Designing a minibinder against TolR

The target is the protein TolR from a Pelagibacterales bacterium.

Target sequence: MSINAKGEIFIQEAKVEYDNIIAKVLAVSKNRTDTRIYVRGDKTINYGRVLEIMGLLSGSGFTKVALISEPYKQR

Starting binder: SIRRIERRIERVLRRIRGASGEERERLIYEGIQLITELQDAFPRSPRRYRRVMIRTMRFYYRRLRYLVVRGESQ

Modelled complex:
């Protein structure tokens, strides 16, 4: 899943509202909470929003949540 | 171990309170990586560890987010 600079959330390239995140992630993961979930953000990431989303996922029982932050110089 | 990772998280949280700019962002990123490392350190069985893990992750993510959001308001 991805979070853009405006704090908007995307799952499989579709914008997802906050209240629908868990339902959408469960649908993609076929109702498994042991699937690895990557939260991706760009270099100007809003950490407040990232933490809100990672907390939501972990608090909902997803056991393998990780943040991917793309370093600017990685090419 | 879980306790060693928790001590590292607490240290990072204290340092964030006094940090600014790039150092603050680096510490926030480090805090997130430590919390995810803590999540991976929990035993997957028995099932009661899953509940402890969920409560623990919620606790640390809420504390870190509070510092981030309050810092952004200032």
């Amino acid at each position: 899943m991805s979070i853009n600079a405006k704090g908007e959330i995307f799952i499989q390239e579709a914008k997802v509202e906050y209240d629908n995140i868990i339902a959408k992630v469960l649908a993609v993961s076929k109702n498994r909470t042991d699937t690895r979930i990557y939260v991706r953000g760009d270099k100007t990431i809003n950490y407040g929003r990232v933490l809100e989303i990672m907390g939501l996922l972990s608090g909902s029982g997803f056991t393998k949540v990780a943040l991917i932050s793309e370093p600017y110089k990685q090419r | 171990s879980i306790r060693r990772i928790e001590r590292r998280i607490e240290r990072v949280l204290r340092r964030i309170r006094g940090a600014s700019g790039e150092e603050r962002e680096r510490l926030i990123y480090e805090g997130i990586q430590l919390i995810t490392e803590l999540q991976d350190a929990f035993p997957r069985s028995p099932r009661r560890y899953r509940r402890v893990m969920i409560r623990t992750m919620r606790f640390y993510y809420r504390r870190l987010r509070y510092l981030v959001v309050r810092g952004e308001s200032q």

All structures and binding effects described here come from computation, with nothing measured in a laboratory.

The first round makes three changes in the binder's third helix: Met53→Tyr, Thr56→Ala and Leu64→Met. The design ranks worse, so the starting binder remains the parent, the best design so far. In it, Met53 rests against the target's Thr63, Leu64 meets the target's Leu51, and Thr56 has no steady partner. The variant cannot be placed reliably on TolR. A rigid ring may fit poorly at 53, though the three effects cannot be separated.

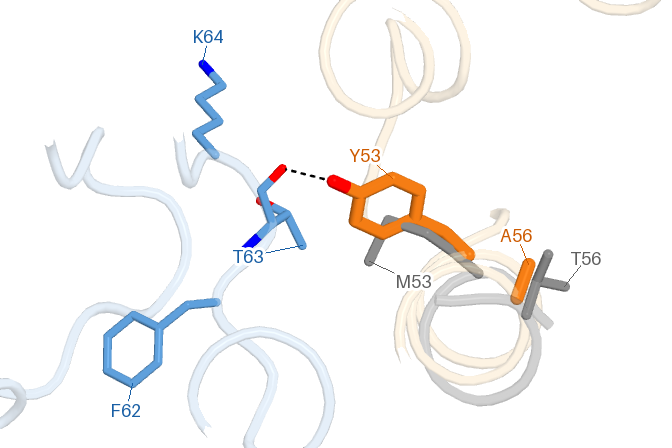
Met53→Tyr and Thr56→Ala by the target's Phe62, Thr63 and Lys64, with old side chains gray, new ones orange and target residues blue. Throughout, dashed lines are the polar contacts of just the one model drawn; only those that persist from model to model count as bonds in the text.

Next come Ile28→Val, Ile32→Pro and Leu64→Phe. Predicted affinity falls sharply, and no convincing complex forms. In the binder's second helix, Ile28 touches the target's Tyr47, while Ile32 spans the target's Tyr47, Leu51, Met54 and Leu67. Proline is the natural suspect, since it would shrink this hydrophobic contact and disrupt the helix's backbone hydrogen bonds.

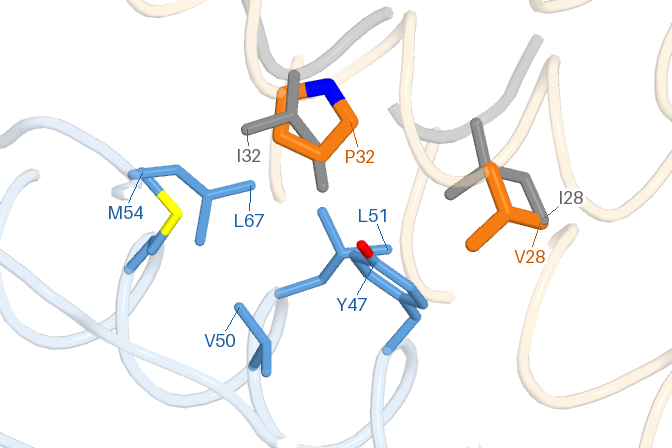
Ile32→Pro and Ile28→Val near the target's Tyr47, Leu51, Met54 and Leu67.

Arg44→Ala with Arg65→Tyr is predicted to be tolerated, and the parent stays. Alanine removes a positive charge from beside the target's Lys64. Arg65 lies over the target's Leu51 and Glu52 and hydrogen-bonds to its Gly48 backbone; tyrosine gives up that bond but covers Gly48 and Leu51. A ring may be a fair substitute for arginine's long stem here.

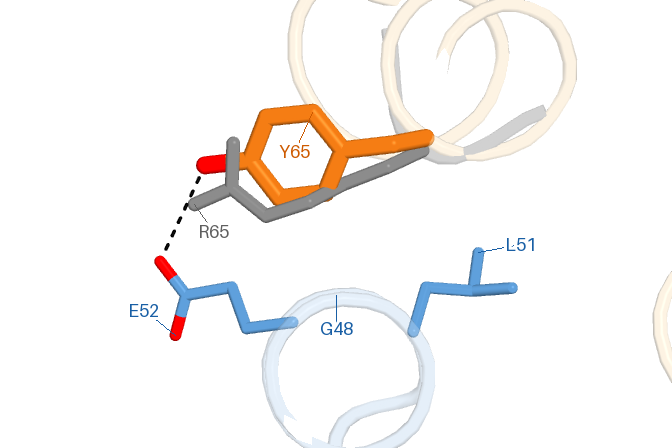
Arg65→Tyr beside the target's Gly48, Leu51 and Glu52.

Pairing Gln39→Met with Arg44→Ala leaves the ranking about level, and neither is kept. Gln39, in the second helix, hydrogen-bonds to the target's backbone at Phe62 and Val65. Methionine's side chain cannot do the same, but its backbone bonds to the target's Lys64, which also gains a salt bridge from the binder's Asp40. The new polar contacts may offset the old.

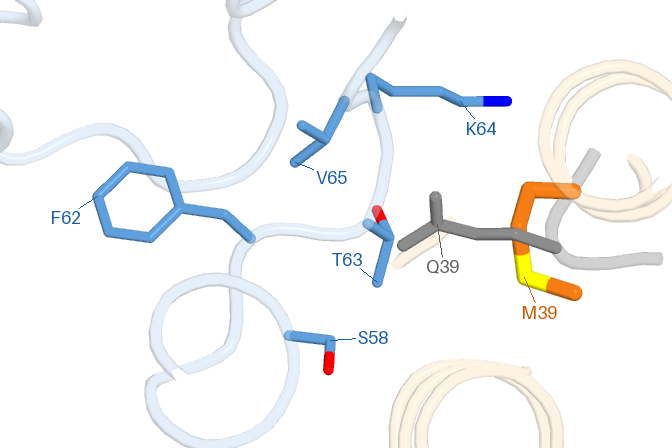
Gln39→Met near the target's Phe62, Thr63, Lys64 and Val65.

With Ile32→Leu and Val68→Lys, predicted affinity falls and the binding position becomes uncertain. Both original residues touch the target's Tyr47 and Leu51, Val68 doing so from the third helix. Lysine would bring a charge to this greasy patch, and leucine branches differently from isoleucine, so either could spoil the fit.

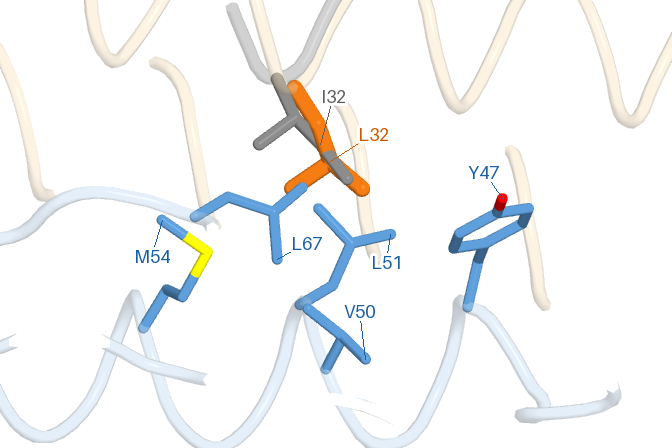
Ile32→Leu among the target's Tyr47, Val50, Leu51, Met54 and Leu67.

The combination of Ile28→Trp and Arg58→Asn is predicted to be severely damaging. No dependable pose emerges. Arg58 only grazes the target's Gly59, whereas Ile28 sits against the target's Tyr47, so crowding by the large tryptophan is a plausible explanation.

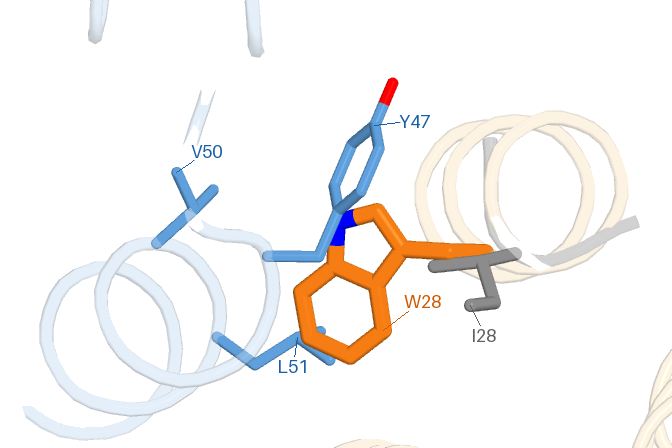
Ile28→Trp, overlaid on the parent's pose, by the target's Tyr47, Val50 and Leu51.

The following round makes Ile28→Ala and Pro43→Asn. It ranks better and becomes the parent. Alanine still touches the target's Tyr47, and the binder's Tyr29 now reaches that ring too, while losing the target's Ser69. At the other end of the second helix, Asn43 hydrogen-bonds to the target's Thr63 backbone, where proline had no steady contact. Extra room around Tyr47 and the new bond could both contribute.

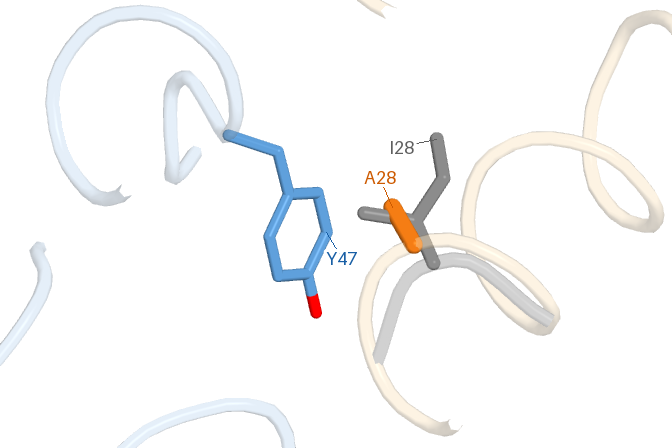
Ile28→Ala next to the target's Tyr47.

Gln33→Val and Thr36→Tyr, both in the second helix, send predicted affinity steeply down. The variant has no well-defined place on TolR. In the parent, Gln33 brushes the target's Leu67, and Thr36 just reaches the target's Met54, Val65 and Ala66. The space at 36 may be too small for an aromatic ring, and valine is also a poorer helix former than glutamine.

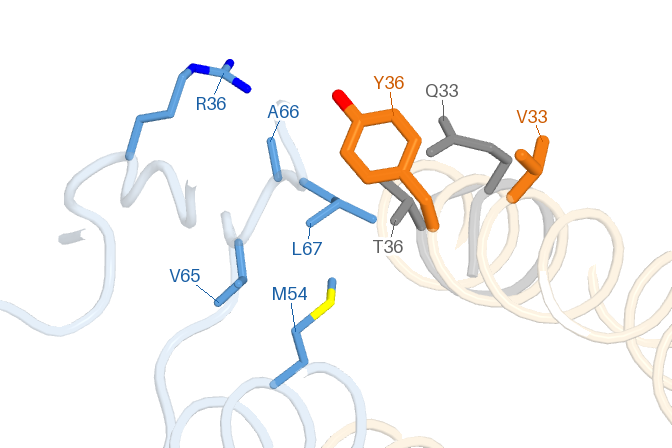
Thr36→Tyr and Gln33→Val near the target's Arg36, Met54, Val65, Ala66 and Leu67.

Met53→Phe together with Leu64→Arg ranks far worse, again without a trustworthy pose. Arginine puts a charge where leucine met the target's hydrophobic Leu51. Phenylalanine, like the earlier tyrosine, replaces a flexible chain beside the target's Thr63 with a ring. Either could be responsible.

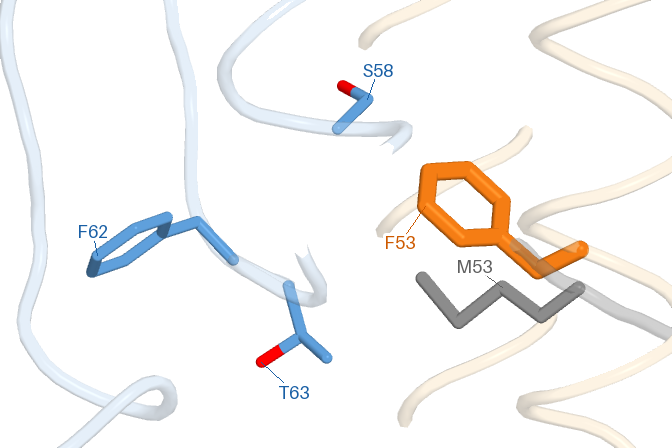
Met53→Phe, overlaid on the parent's pose, by the target's Ser58, Phe62 and Thr63.

For Ile32→Glu with Arg65→Lys, the predicted loss of affinity is large, and the complex cannot be modelled with confidence. Lysine preserves the charge at 65, but glutamate would sit among the target's Tyr47, Leu51, Met54 and Leu67. Burying an acid there is probably the greater cost.

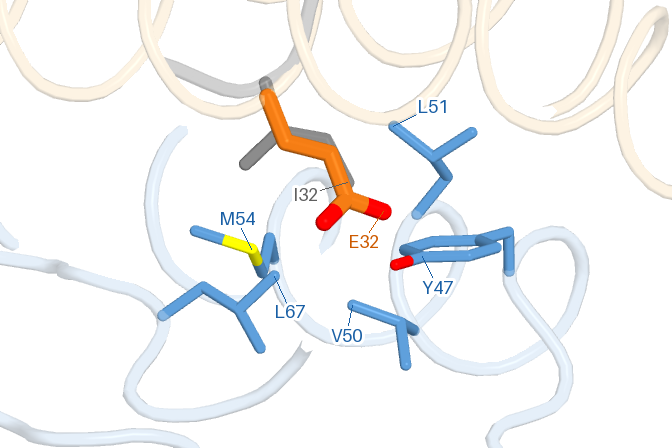
Ile32→Glu, overlaid on the parent's pose, among the target's Tyr47, Leu51, Met54 and Leu67.

Gln39→Asp, Met53→Leu and Tyr61→Phe are together predicted to be neutral, and the parent is unchanged. Aspartate trades a bond to the target's Val65 backbone for a hydrogen bond to its Thr63 and a salt bridge with its Lys64, while the binder's Asn43 loses its own bond. Leucine keeps methionine's contact with Thr63. In the third helix, phenylalanine covers the same target residues as tyrosine, Leu51, Met54, Gly55 and Ser58, suggesting that the ring matters more than the hydroxyl.

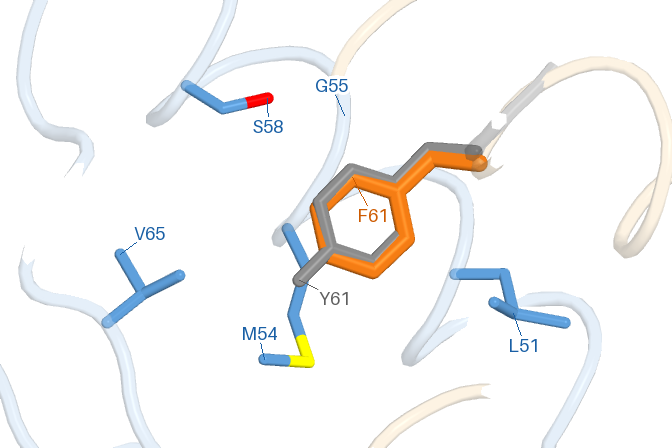
Tyr61→Phe against the target's Leu51, Met54, Gly55 and Ser58.

A round of Gly18→Arg, Arg50→Gly and Leu64→Met hardly moves predicted affinity and is set aside. Position 18, in the first helix, makes no steady contact either way. Glycine gives up Arg50's contact with the target's Thr63, which appears dispensable. Methionine meets the target's Leu51 as leucine does, making it an unlikely sole cause of the first round's decline.

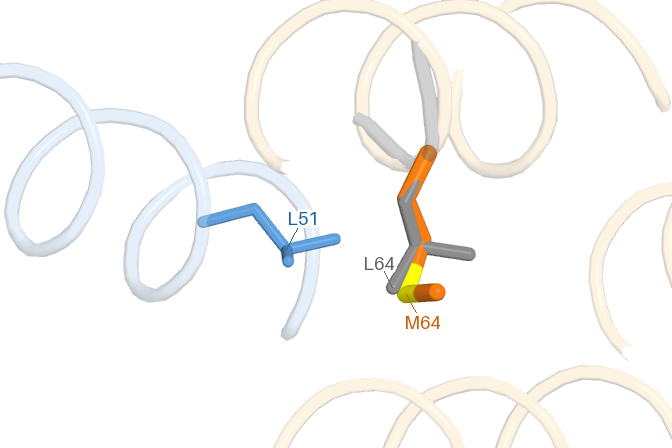
Leu64→Met beside the target's Leu51.

With Asn43→Ser, Arg50→His and Arg58→Thr, the design ranks worse. Neither serine nor histidine keeps its predecessor's contact with the target's Thr63. Threonine adds hydrogen bonds to the target's Ser58 and Gly59, and the binder's Asp40 pairs with the target's Arg36, evidently without compensating. Since even glycine is tolerated at 50, the lost Asn43 bond is a likelier contributor.

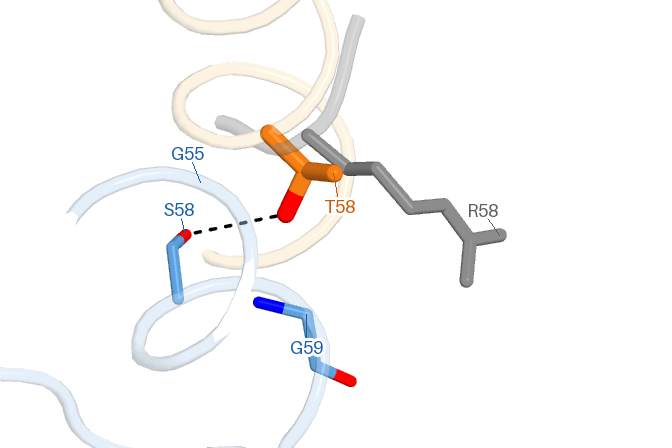
Arg58→Thr near the target's Gly55, Ser58 and Gly59.

Glu25→Leu and Arg50→Ile make little difference to the ranking, so neither carries forward. In the second helix, leucine keeps glutamate's contact with the target's Tyr47 and extends to the target's Tyr72. Isoleucine only skims the target's Thr63. The added hydrophobic contact brings no clear predicted gain in this pairing.

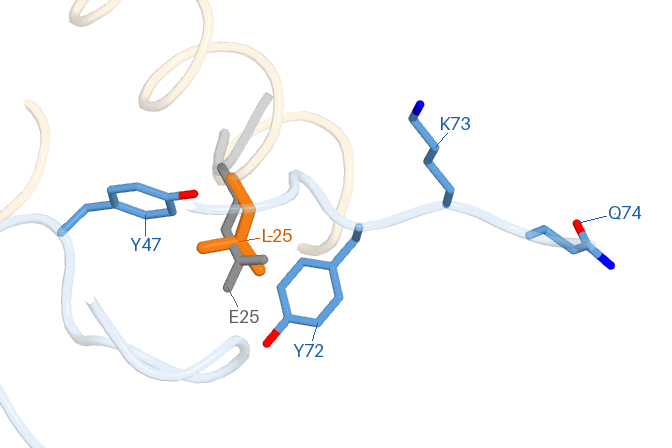
Glu25→Leu by the target's Tyr47, Tyr72, Lys73 and Gln74.

Ala28→Ile, a return to the starting residue, comes with Ile54→Tyr, and predicted affinity falls. Isoleucine touches the target's Tyr47, but the binder's Glu25 and Tyr29 both lose it, supporting the idea that a small residue at 28 lets its neighbors close in. In the third helix, tyrosine keeps Ile54's contact with the target's Gly61 but misses its Gly59, so it may share the blame.

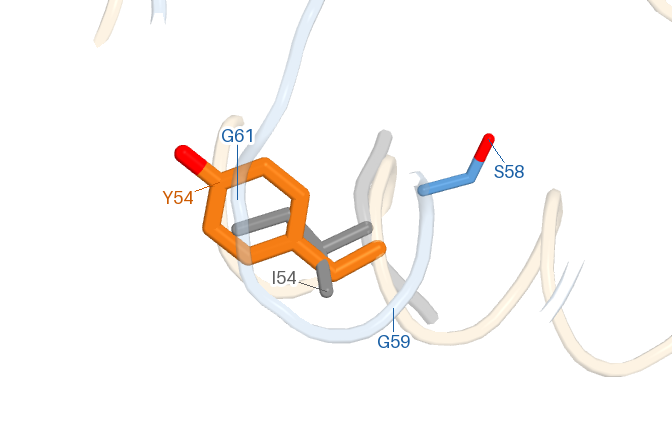
Ile54→Tyr near the target's Ser58, Gly59 and Gly61.

The set Arg24→Leu, Thr36→Ile and Leu64→Met is predicted to be advantageous, and it gives the new parent. Isoleucine settles against the target's Met54 and Ala66, which threonine scarcely reached. Met64 stays on the target's Leu51, and position 24 has no steady partner before or after. The binder's Glu72 also gains hydrogen bonds to the target's Asn46 and the backbone of its Tyr47 and Gly48. Filling the space at 36 with a compact hydrophobic group is an attractive explanation, though that change is not tested alone.

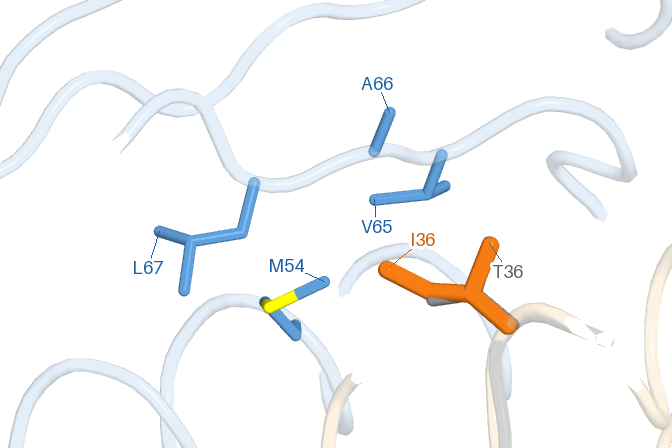
Thr36→Ile beside the target's Met54, Val65, Ala66 and Leu67.

After Asn43→Gln and Arg65→Val, the design ranks far worse. Glutamine keeps the bond to the target's Thr63 backbone and adds contact with its Lys64. Valine still touches the target's Leu51 and Glu52 but no longer its Gly48, and the binder's Glu72 loses its bond to the target's Asn46. Arginine and tyrosine both reach Gly48, so valine may be too short, although these modest shifts hardly explain so large a drop.

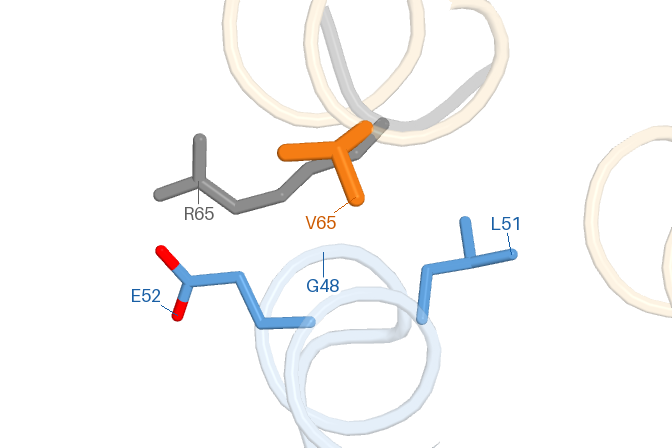
Arg65→Val beside the target's Gly48, Leu51 and Glu52.

Gln39→Leu with Met53→Phe is predicted to be highly damaging. Leucine keeps contact with the target's Thr63 but loses its Lys64 and the bond to its Val65 backbone, and phenylalanine finds no steady partner. The binder's Ile54 and Glu72 lose contacts too. The tolerated methionine and aspartate at 39 each came with replacement polar contacts, which leucine lacks here. A ring at 53 also once more accompanies a decline.

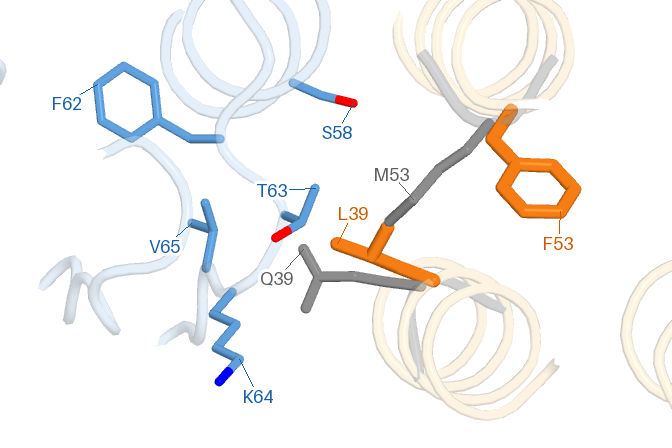
Gln39→Leu and Met53→Phe near the target's Phe62, Thr63, Lys64 and Val65.

With Ser20→Arg, Arg44→Ala and Arg47→Pro, predicted affinity holds about steady, and the parent is retained. Positions 20 and 47 lie in binder loops, and none of the three makes steady contact before or after. The binder's Glu72 loses its bond to the target's Tyr47 backbone at little apparent cost.

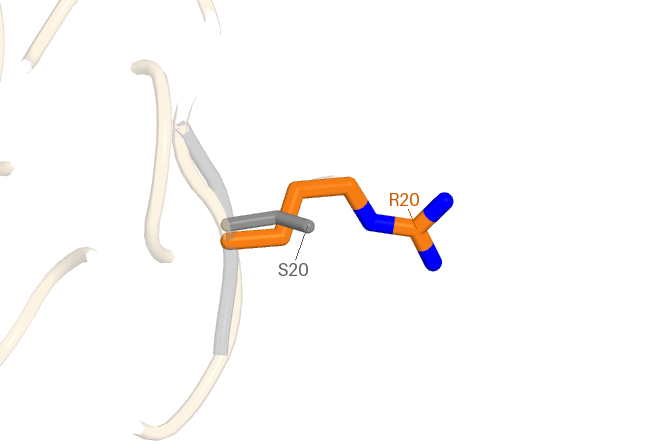
Ser20→Arg, with no target residue close enough to be drawn.

The best design overall carries Arg24→Leu, Ile28→Ala, Thr36→Ile, Pro43→Asn and Leu64→Met. It ranks far better than the starting binder, and its interface is predicted with confidence.

Final binder: SIRRIERRIERVLRRIRGASGEELERLAYEGIQLIIELQDAFNRSPRRYRRVMIRTMRFYYRRMRYLVVRGESQ

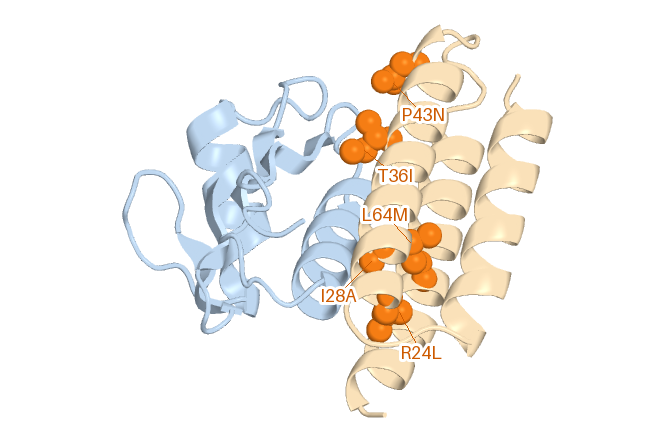
The final complex, with the target pale blue, the binder pale orange and side chains that differ from the start as orange spheres.

On this target, the predictions favor a closely fitted hydrophobic face over TolR's Tyr47, Leu51, Met54 and Leu67. The binder supplies it with isoleucine at 32 and 36, tyrosine or phenylalanine at 61, methionine or leucine at 64, and valine at 68. Alanine at 28 appears to leave room for the binder's Glu25 and Tyr29 to meet the target's Tyr47.

Around that core, they favor polar contacts with TolR's exposed backbone: the binder's Gln39 to Val65, Asn43 to Thr63, and Glu72 to Tyr47 and Gly48. Binder position 65 seems to need a long side chain such as arginine or tyrosine, and 53 a nonaromatic one such as methionine or leucine, while 44 and 50 are more forgiving.

The predictions argue against charges at binder positions 32, 64 and 68, proline at 32, rings at 28, 36, 53 and 54, and losing polar contacts at 39 or 43 without replacement. Because every round combines changes, these preferences are inferences from patterns across the designs.